Mutations in a minibinder against an Asp23/Gls24 family protein

The target is an Asp23/Gls24 family envelope stress response protein from Microbacteriaceae.

Target sequence: MIDDAALSRRLTAAIRDTEGVAGVYPAQPIVEAAAGAIAVKLALRMPDILVDIERADGFTTISAHIATFAAVPAPSTVRRVGELIRTVVTAEGESIGDLAVTVKVRLIEDGVLPVA

Starting binder sequence: MEEILKKLLDFLKSKEKEKTIRFEAKGGKYIIIEREEGGKYTLTLKIEKKGRRDIYTILVKKNIEKQVKNFVEEIQ

The two are predicted to dock like this:
Amino acid sequence: MIDDAALSRRLTAAIRDTEGVAGVYPAQPIVEAAAGAIAVKLALRMPDILVDIERADGFTTISAHIATFAAVPAPSTVRRVGELIRTVVTAEGESIGDLAVTVKVRLIEDGVLPVA
Amino acid sequence: MEEILKKLLDFLKSKEKEKTIRFEAKGGKYIIIEREEGGKYTLTLKIEKKGRRDIYTILVKKNIEKQVKNFVEEIQ
Repeated sequence: MIDDAALSRRLTAAIRDTEGVAGVYPAQPIVEAAAGAIAVKLALRMPDILVDIERADGFTTISAHIATFAAVPAPSTVRRVGELIRTVVTAEGESIGDLAVTVKVRLIEDGVLPVA
Repeated sequence: MEEILKKLLDFLKSKEKEKTIRFEAKGGKYIIIEREEGGKYTLTLKIEKKGRRDIYTILVKKNIEKQVKNFVEEIQ
């Protein structure tokens, strides 16, 4: 039985290590809605808990917001992240009902490949 | 799949009042393209089946035709 903060921390780390992912943004609604300095302060306080986990209506909804490298097709990276989330959550034995996965690419970077 | 890609590309070339185009694909997949302000687009793939609800969204600021082609290829 893992709490949501620990699960989010594990998911955030796993997503950062995924091929094609250039970065992870906070996905929590209050951080996303916050403007300017407030959003930065919240992200700085919890830089390793960026995946949002909501439980409602018989669904557990996992949300991740990412940046991807242009060298890898963004749809492939998004699919890979979504499948990773589903795999990790299932391995933790979470059986709280149905699982909804949301992945949003906020930025496609024109950088080099993520690994040298 | 060529028909869906053609219609999506035609939507991109049209500078129209319509802000959204939607297509239902096989396997409970829905493809949605929305025009955003500043010449940007949102590409969304929704998958709804067997107690599963996945939403994959990409905000595209440039190279929209390339991104749409990649998007269609990935959902096959």

All structures and binding outcomes here are predictions from modeled complexes, not measurements.

The first mutant changes the binder from R to W at position 53, I to L at 55 and T to N at 57. For binding to the target, this set is predicted to be strongly detrimental. In the starting design, these strand residues form backbone hydrogen bonds with target V101, V103 and V105, pairing one strand with another. The mutant cannot be placed reliably, perhaps because L and N favor strands less than the β-branched I and T. The starting design remains the parent sequence, the best so far and the basis for further mutants.

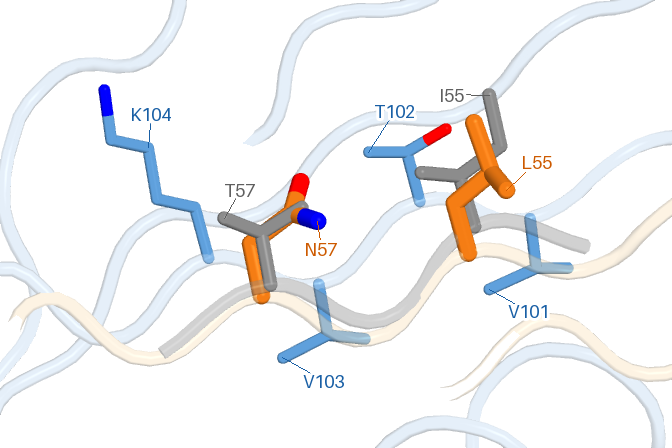
T to N at 57 and I to L at 55 near target V101, T102, V103 and K104, with old side chains gray, new ones orange and target residues blue. Each close-up shows one of several predicted models, with close polar atoms joined by dashes; the description keeps to bonds found in a majority of the models.

The next mutant carries R to K at position 52, I to F at 58 and F to Y at 71. One would expect it to bind more weakly than the parent sequence. Binder F58 still meets target A74, P75, V78 and V105, and the other two positions also keep their contacts, but binder Y56 loses target G82. The larger ring at 58 may unsettle neighboring packing. The mutant is set aside.

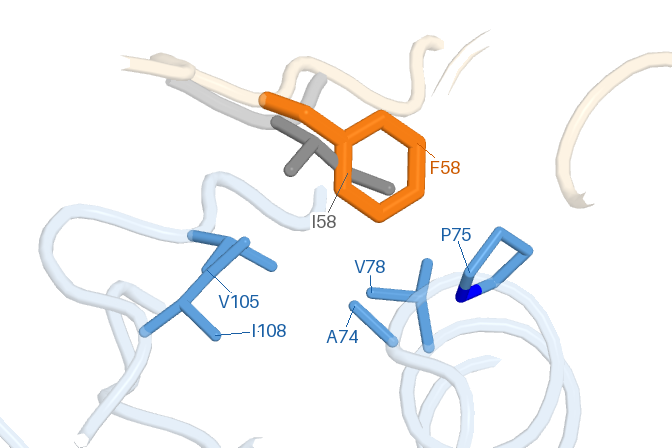
I to F at 58, with target A74, P75, V78, V105 and I108.

A mutant with I to V at position 58 and Q to W at 67 is compared with the parent sequence. Its predicted binding is worse. The shorter V58 retains only target V105, while helix residue W67 reaches target A74, P75, V78 and I108. Despite gains elsewhere, binder Y56 loses target G82 and binder E74 loses target P75. A ring supplied from the helix may be a poor substitute for isoleucine on the strand, and neither mutation is kept.

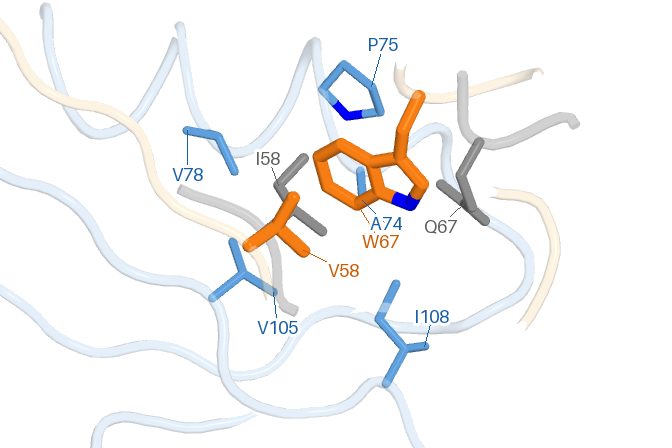
Q to W at 67 and I to V at 58, with target A74, P75, V78, V105 and I108.

For G to K at position 51, R to F at 53 and E to K at 74, the predicted verdict is a severely impaired binder. No dependable complex emerges, and the parent sequence stays. Its R53 lies against target F59, and its E74 hydrogen-bonds to target S76 and R79. Lysine at 74 would put a positive charge beside that arginine, and losing glycine could restrict the loop at 51.

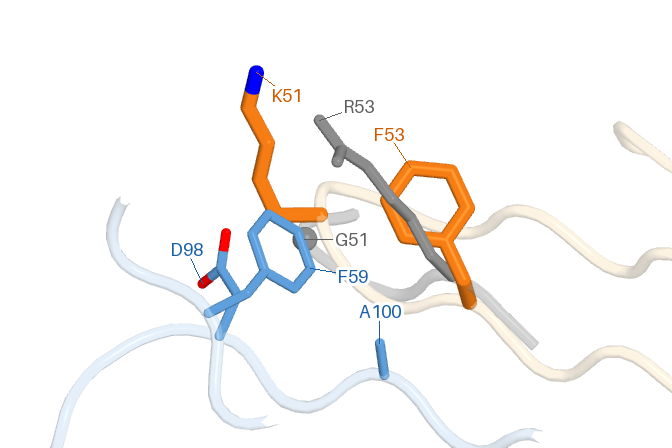
R to F at 53 and G to K at 51, laid onto the earlier design's pose, with target F59, D98 and A100.

Combining R to K at position 22, R to F at 52 and R to K at 53 is predicted to be neutral for binding. Position 22 has no stable target contact. Binder F52 still rests against target R86, now without a like charge, and K53 keeps target F59 and the backbone bond to V101 while adding A100. Neither interface arginine appears essential, but the parent sequence is retained.

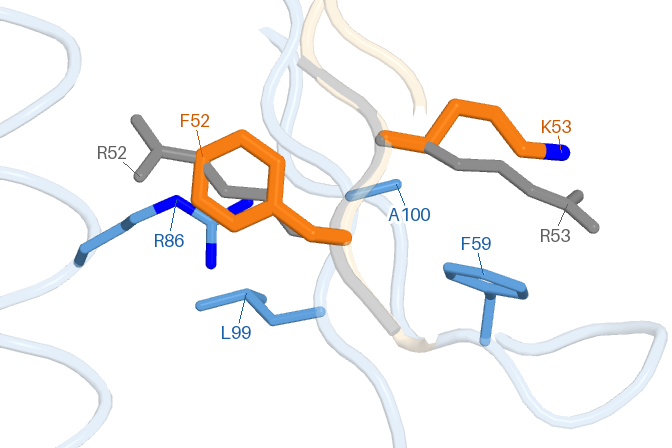
R to K at 53 and R to F at 52, with target F59, R86, L99 and A100.

With D to Q at position 54, T to V at 57 and I to A at 58, the binder would be expected to bind far more weakly. Its placement becomes uncertain, and it is dropped. Glutamine cannot reproduce the salt bridge from binder D54 to target R86, and alanine is probably too small to fill the hydrophobic site around target V78 and V105. Either loss could contribute.

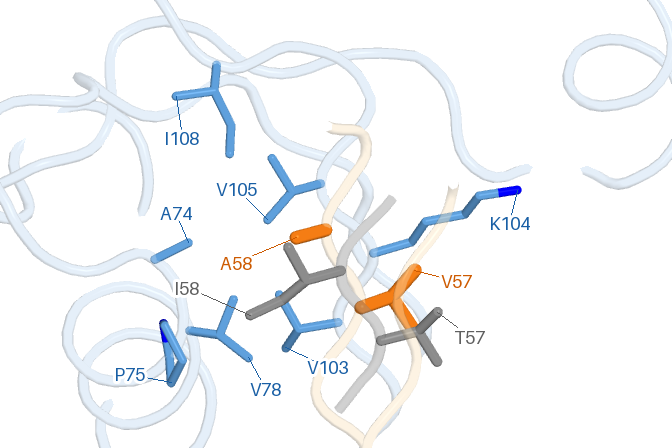
T to V at 57 and I to A at 58, with target A74, P75, V78, V103, K104, V105 and I108.

The mutant with I to V at position 55, Y to L at 56 and I to D at 58 is assessed next. Its computed binding is far worse, with no trustworthy arrangement of the complex, so the parent sequence stands. Binder Y56 ordinarily covers target V78, G82 and V103, next to the site occupied by I58. Removing that ring while introducing a carboxylate among nonpolar residues plausibly disrupts both.

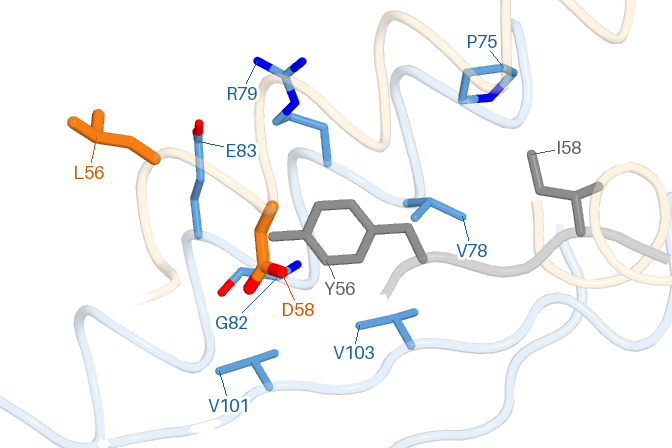
I to D at 58 and Y to L at 56, laid onto the earlier design's pose, with target P75, V78, R79, G82, E83, V101 and V103.

For E to P at position 37, L to P at 59 and I to L at 75, the prediction is an equivalent binder. Neither 37 nor 75 makes a substantial target contact. Proline has no amide hydrogen, and binder P59 exchanges the backbone bond with target V105 for packing against it. Binder R52 gains a salt bridge to target E83, while binder K62 loses one to target D110. These exchanges may cancel, and the parent sequence is unchanged.

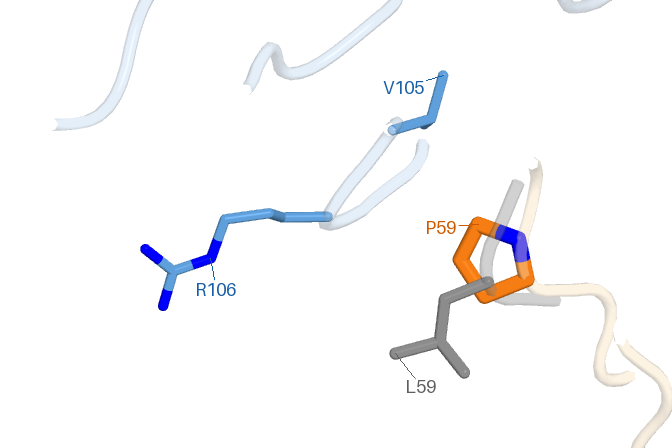
L to P at 59, with target V105 and R106.

Changing R to S at position 53, D to S at 54 and Y to F at 56 is predicted to be highly detrimental. The mutant has no well-defined binding mode and is discarded. The serines are likely too short to preserve the contact with target F59 and cannot form the salt bridge to target R86. Their presence leaves the value of the Y56 hydroxyl unresolved.

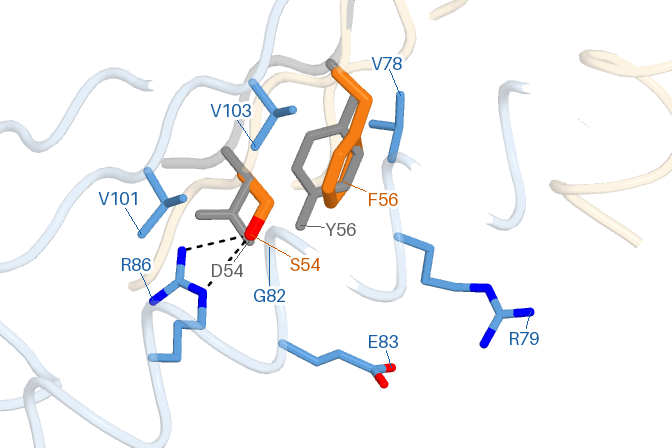
Y to F at 56 and D to S at 54, with target V78, R79, G82, E83, R86, V101 and V103.

A mutant bearing Y to E at position 56, K to E at 62 and F to I at 71 would be expected to bind much less tightly. It also lacks a reliable placement and is not kept. Glutamate at 56 would bring charge to the nonpolar surface of target V78 and V103, and at 62 it would face target D110 with a like charge. Position 71 also gives up the ring that touches target P75.

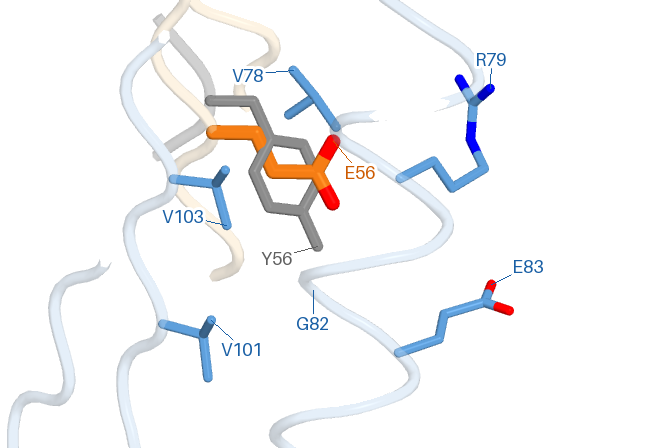
Y to E at 56, with target V78, R79, G82, E83, V101 and V103.

The combination of K to Q at position 49, T to I at 57 and K to Y at 66 is evaluated. Its predicted binding is better, and it becomes the parent sequence. Binder I57 keeps the backbone bonds to target V103 and V105 and may offer the aliphatic part of target K104 more nonpolar surface. On the helix, Y66 meets target P73, where lysine made no lasting contact, and Q67 gains a hydrogen bond to the backbone of target A74. Binder Q49 stays clear of the target.

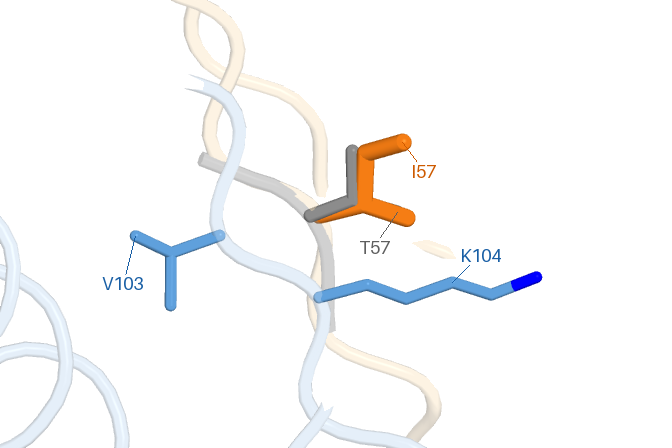
T to I at 57, with target V103 and K104.

Reverting I to T at position 57 and Y to K at 66 gives a predicted verdict of an impaired binder. The strand bonds at 57 persist, but the contact from 66 to target P73 and the bond from Q67 to target A74 disappear, and binder I58 loses target V78. Because Q49 is still present, the earlier gain probably comes from I57, Y66 or both. The parent sequence keeps them.

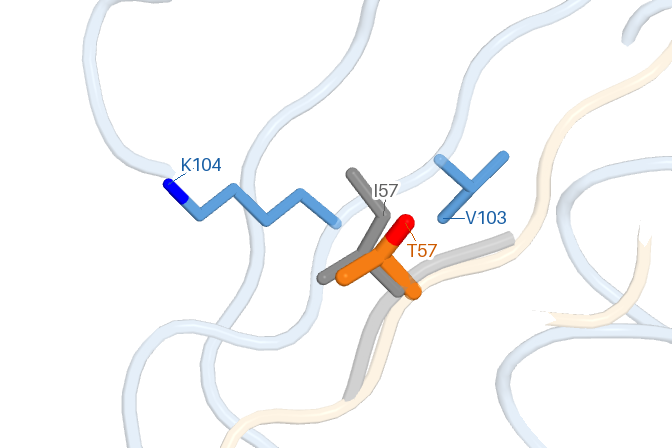
I to T at 57, with target V103 and K104.

For target binding, R to F at position 53 with I to L at 58 is predicted to be very detrimental. Binder F53 loses target F59 and the backbone bond to V101, and nearby binder G51 loses its backbone bond to target L99, suggesting that this end of the strand loosens. Binder L58, although an isomer of isoleucine, no longer reaches target V78. The two effects cannot be separated, and both mutations are left behind.

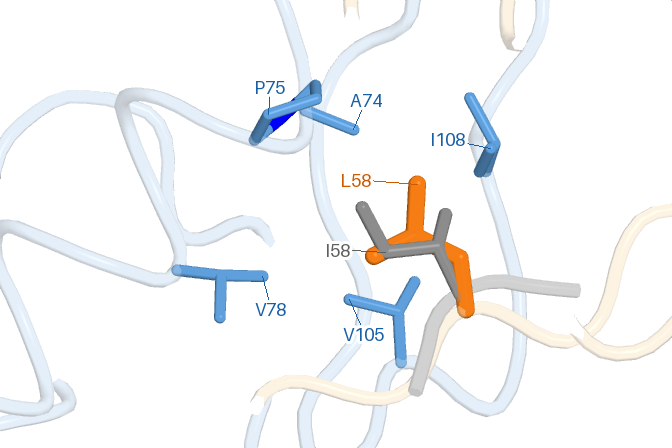
I to L at 58, with target A74, P75, V78, V105 and I108.

One would expect a mutant with R to I at position 53, I to V at 57 and E to W at 74 to bind about as tightly as the parent sequence, which stays in place. Binder I53 contacts target F59 and A100 and pairs with L99 and V101. Binder V57 preserves the contacts of isoleucine, suggesting that valine was not the main liability when it accompanied Q54 and A58. Binder W74 gives up polar bonds to target S76 and R79 but lies against P75, V78 and R79, which may compensate.

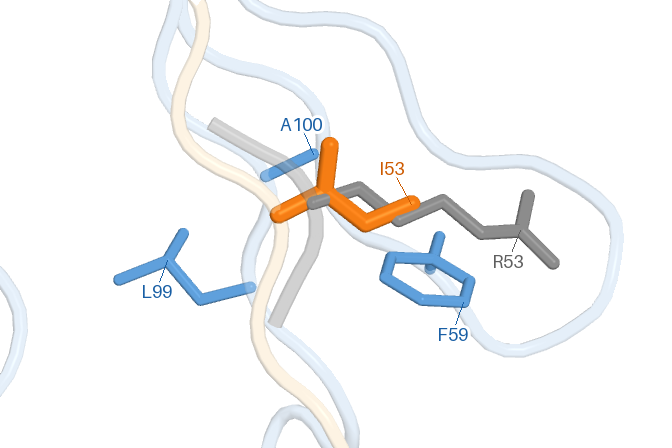
R to I at 53, with target F59, L99 and A100.

The mutant with R to Q at position 53, L to F at 59 and F to L at 71 is weighed against the parent sequence. Its modeled binding is equivalent, and it is not adopted. Binder Q53 loses target F59 yet forms backbone bonds with L99 and V101, so pairing may matter more here than side-chain packing. Position 59 keeps its backbone bond to target V105, and L71 still touches target P75.

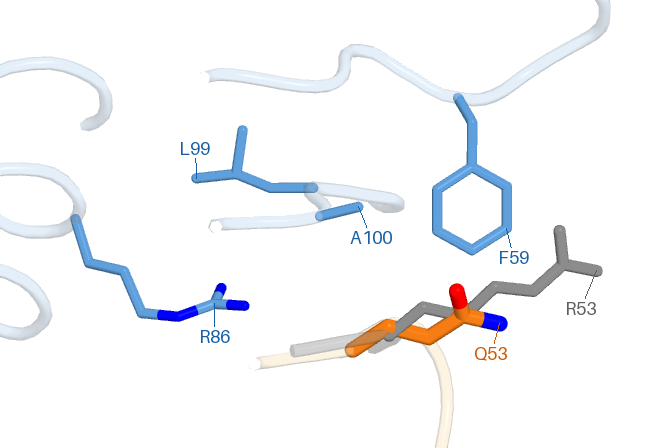
R to Q at 53, with target F59, R86, L99 and A100.

For L to P at position 59 with F to M at 71, the predicted verdict is an improved binder, and both mutations are carried forward. Binder P59 again trades a backbone bond for packing against target V105, while M71 maintains the contact with target P75. Binder L45 now reaches target R79, and R52 bridges to target E83, although D54 and E74 each lose a hydrogen bond. Since P59 also appeared in a neutral mutant, the gain may depend on flexible M71 or on the surrounding sequence.

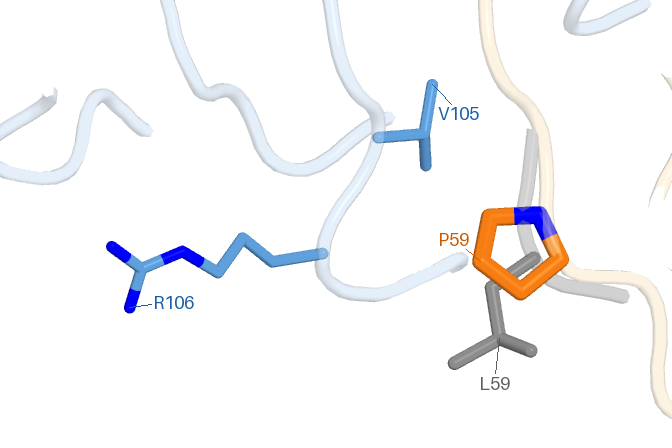
L to P at 59, with target V105 and R106.

Introducing M to S at position 1, I to T at 55 and N to S at 70 is predicted to be beneficial, and this mutant becomes the parent sequence. Binder T55 remains β-branched and keeps the backbone bonds to target V101 and V103. Binder S70 retains target P73 and P75, and position 1 lies outside the interface. The unchanged contacts do not explain the gain.

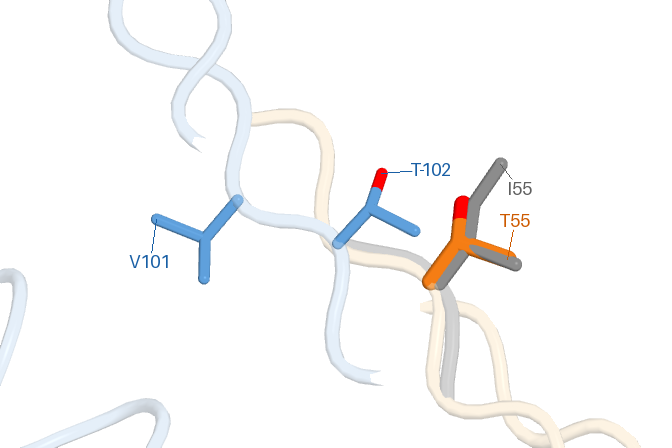
I to T at 55, with target V101 and T102.

This last mutant is the best design overall, with a confidently modeled interface and far better predicted binding than the starting design.

Final binder sequence: SEEILKKLLDFLKSKEKEKTIRFEAKGGKYIIIEREEGGKYTLTLKIEQKGRRDTYIIPVKKNIEYQVKSMVEEIQ

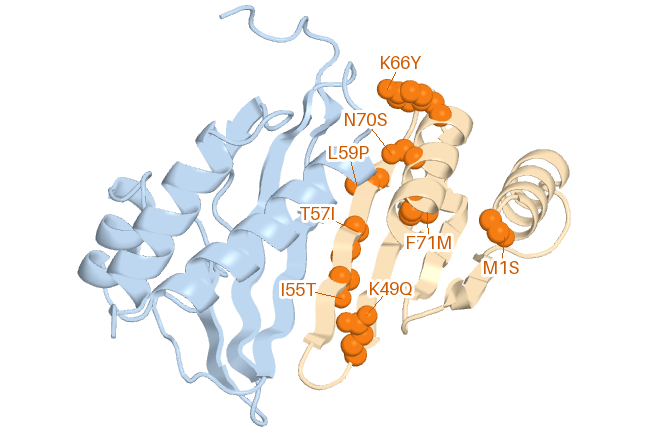
The final complex, with the target pale blue, the binder pale orange and side chains that differ from the start as orange spheres.

The predictions favor a binder whose residues 51 to 57 pair through the backbone with target L99, V101, V103 and V105. β-branched residues suit this strand, with T at 55 and I or V at 57, beside target K104. Binder Y56 covers target V78, R79, G82 and V103, I58 fills the site formed by target A74, P75, V78 and V105, and D54 pairs with the positive charge of target R86. Every mutant altering 54, 56 or 58 has weaker predicted binding, although each also carries other mutations.

On the binder helix, the predictions favor Y66 against target P73, a small S70 beside target P73 and P75, a nonpolar residue such as M at 71, and E or W at 74 near target R79. Position 59 accepts proline at the end of the paired strand, and 53 tolerates R, K, I or Q. The models argue against aromatic residues at 53, reshaping I58, removing the charge at 54, and placing acidic side chains at the hydrophobic positions 56 and 58.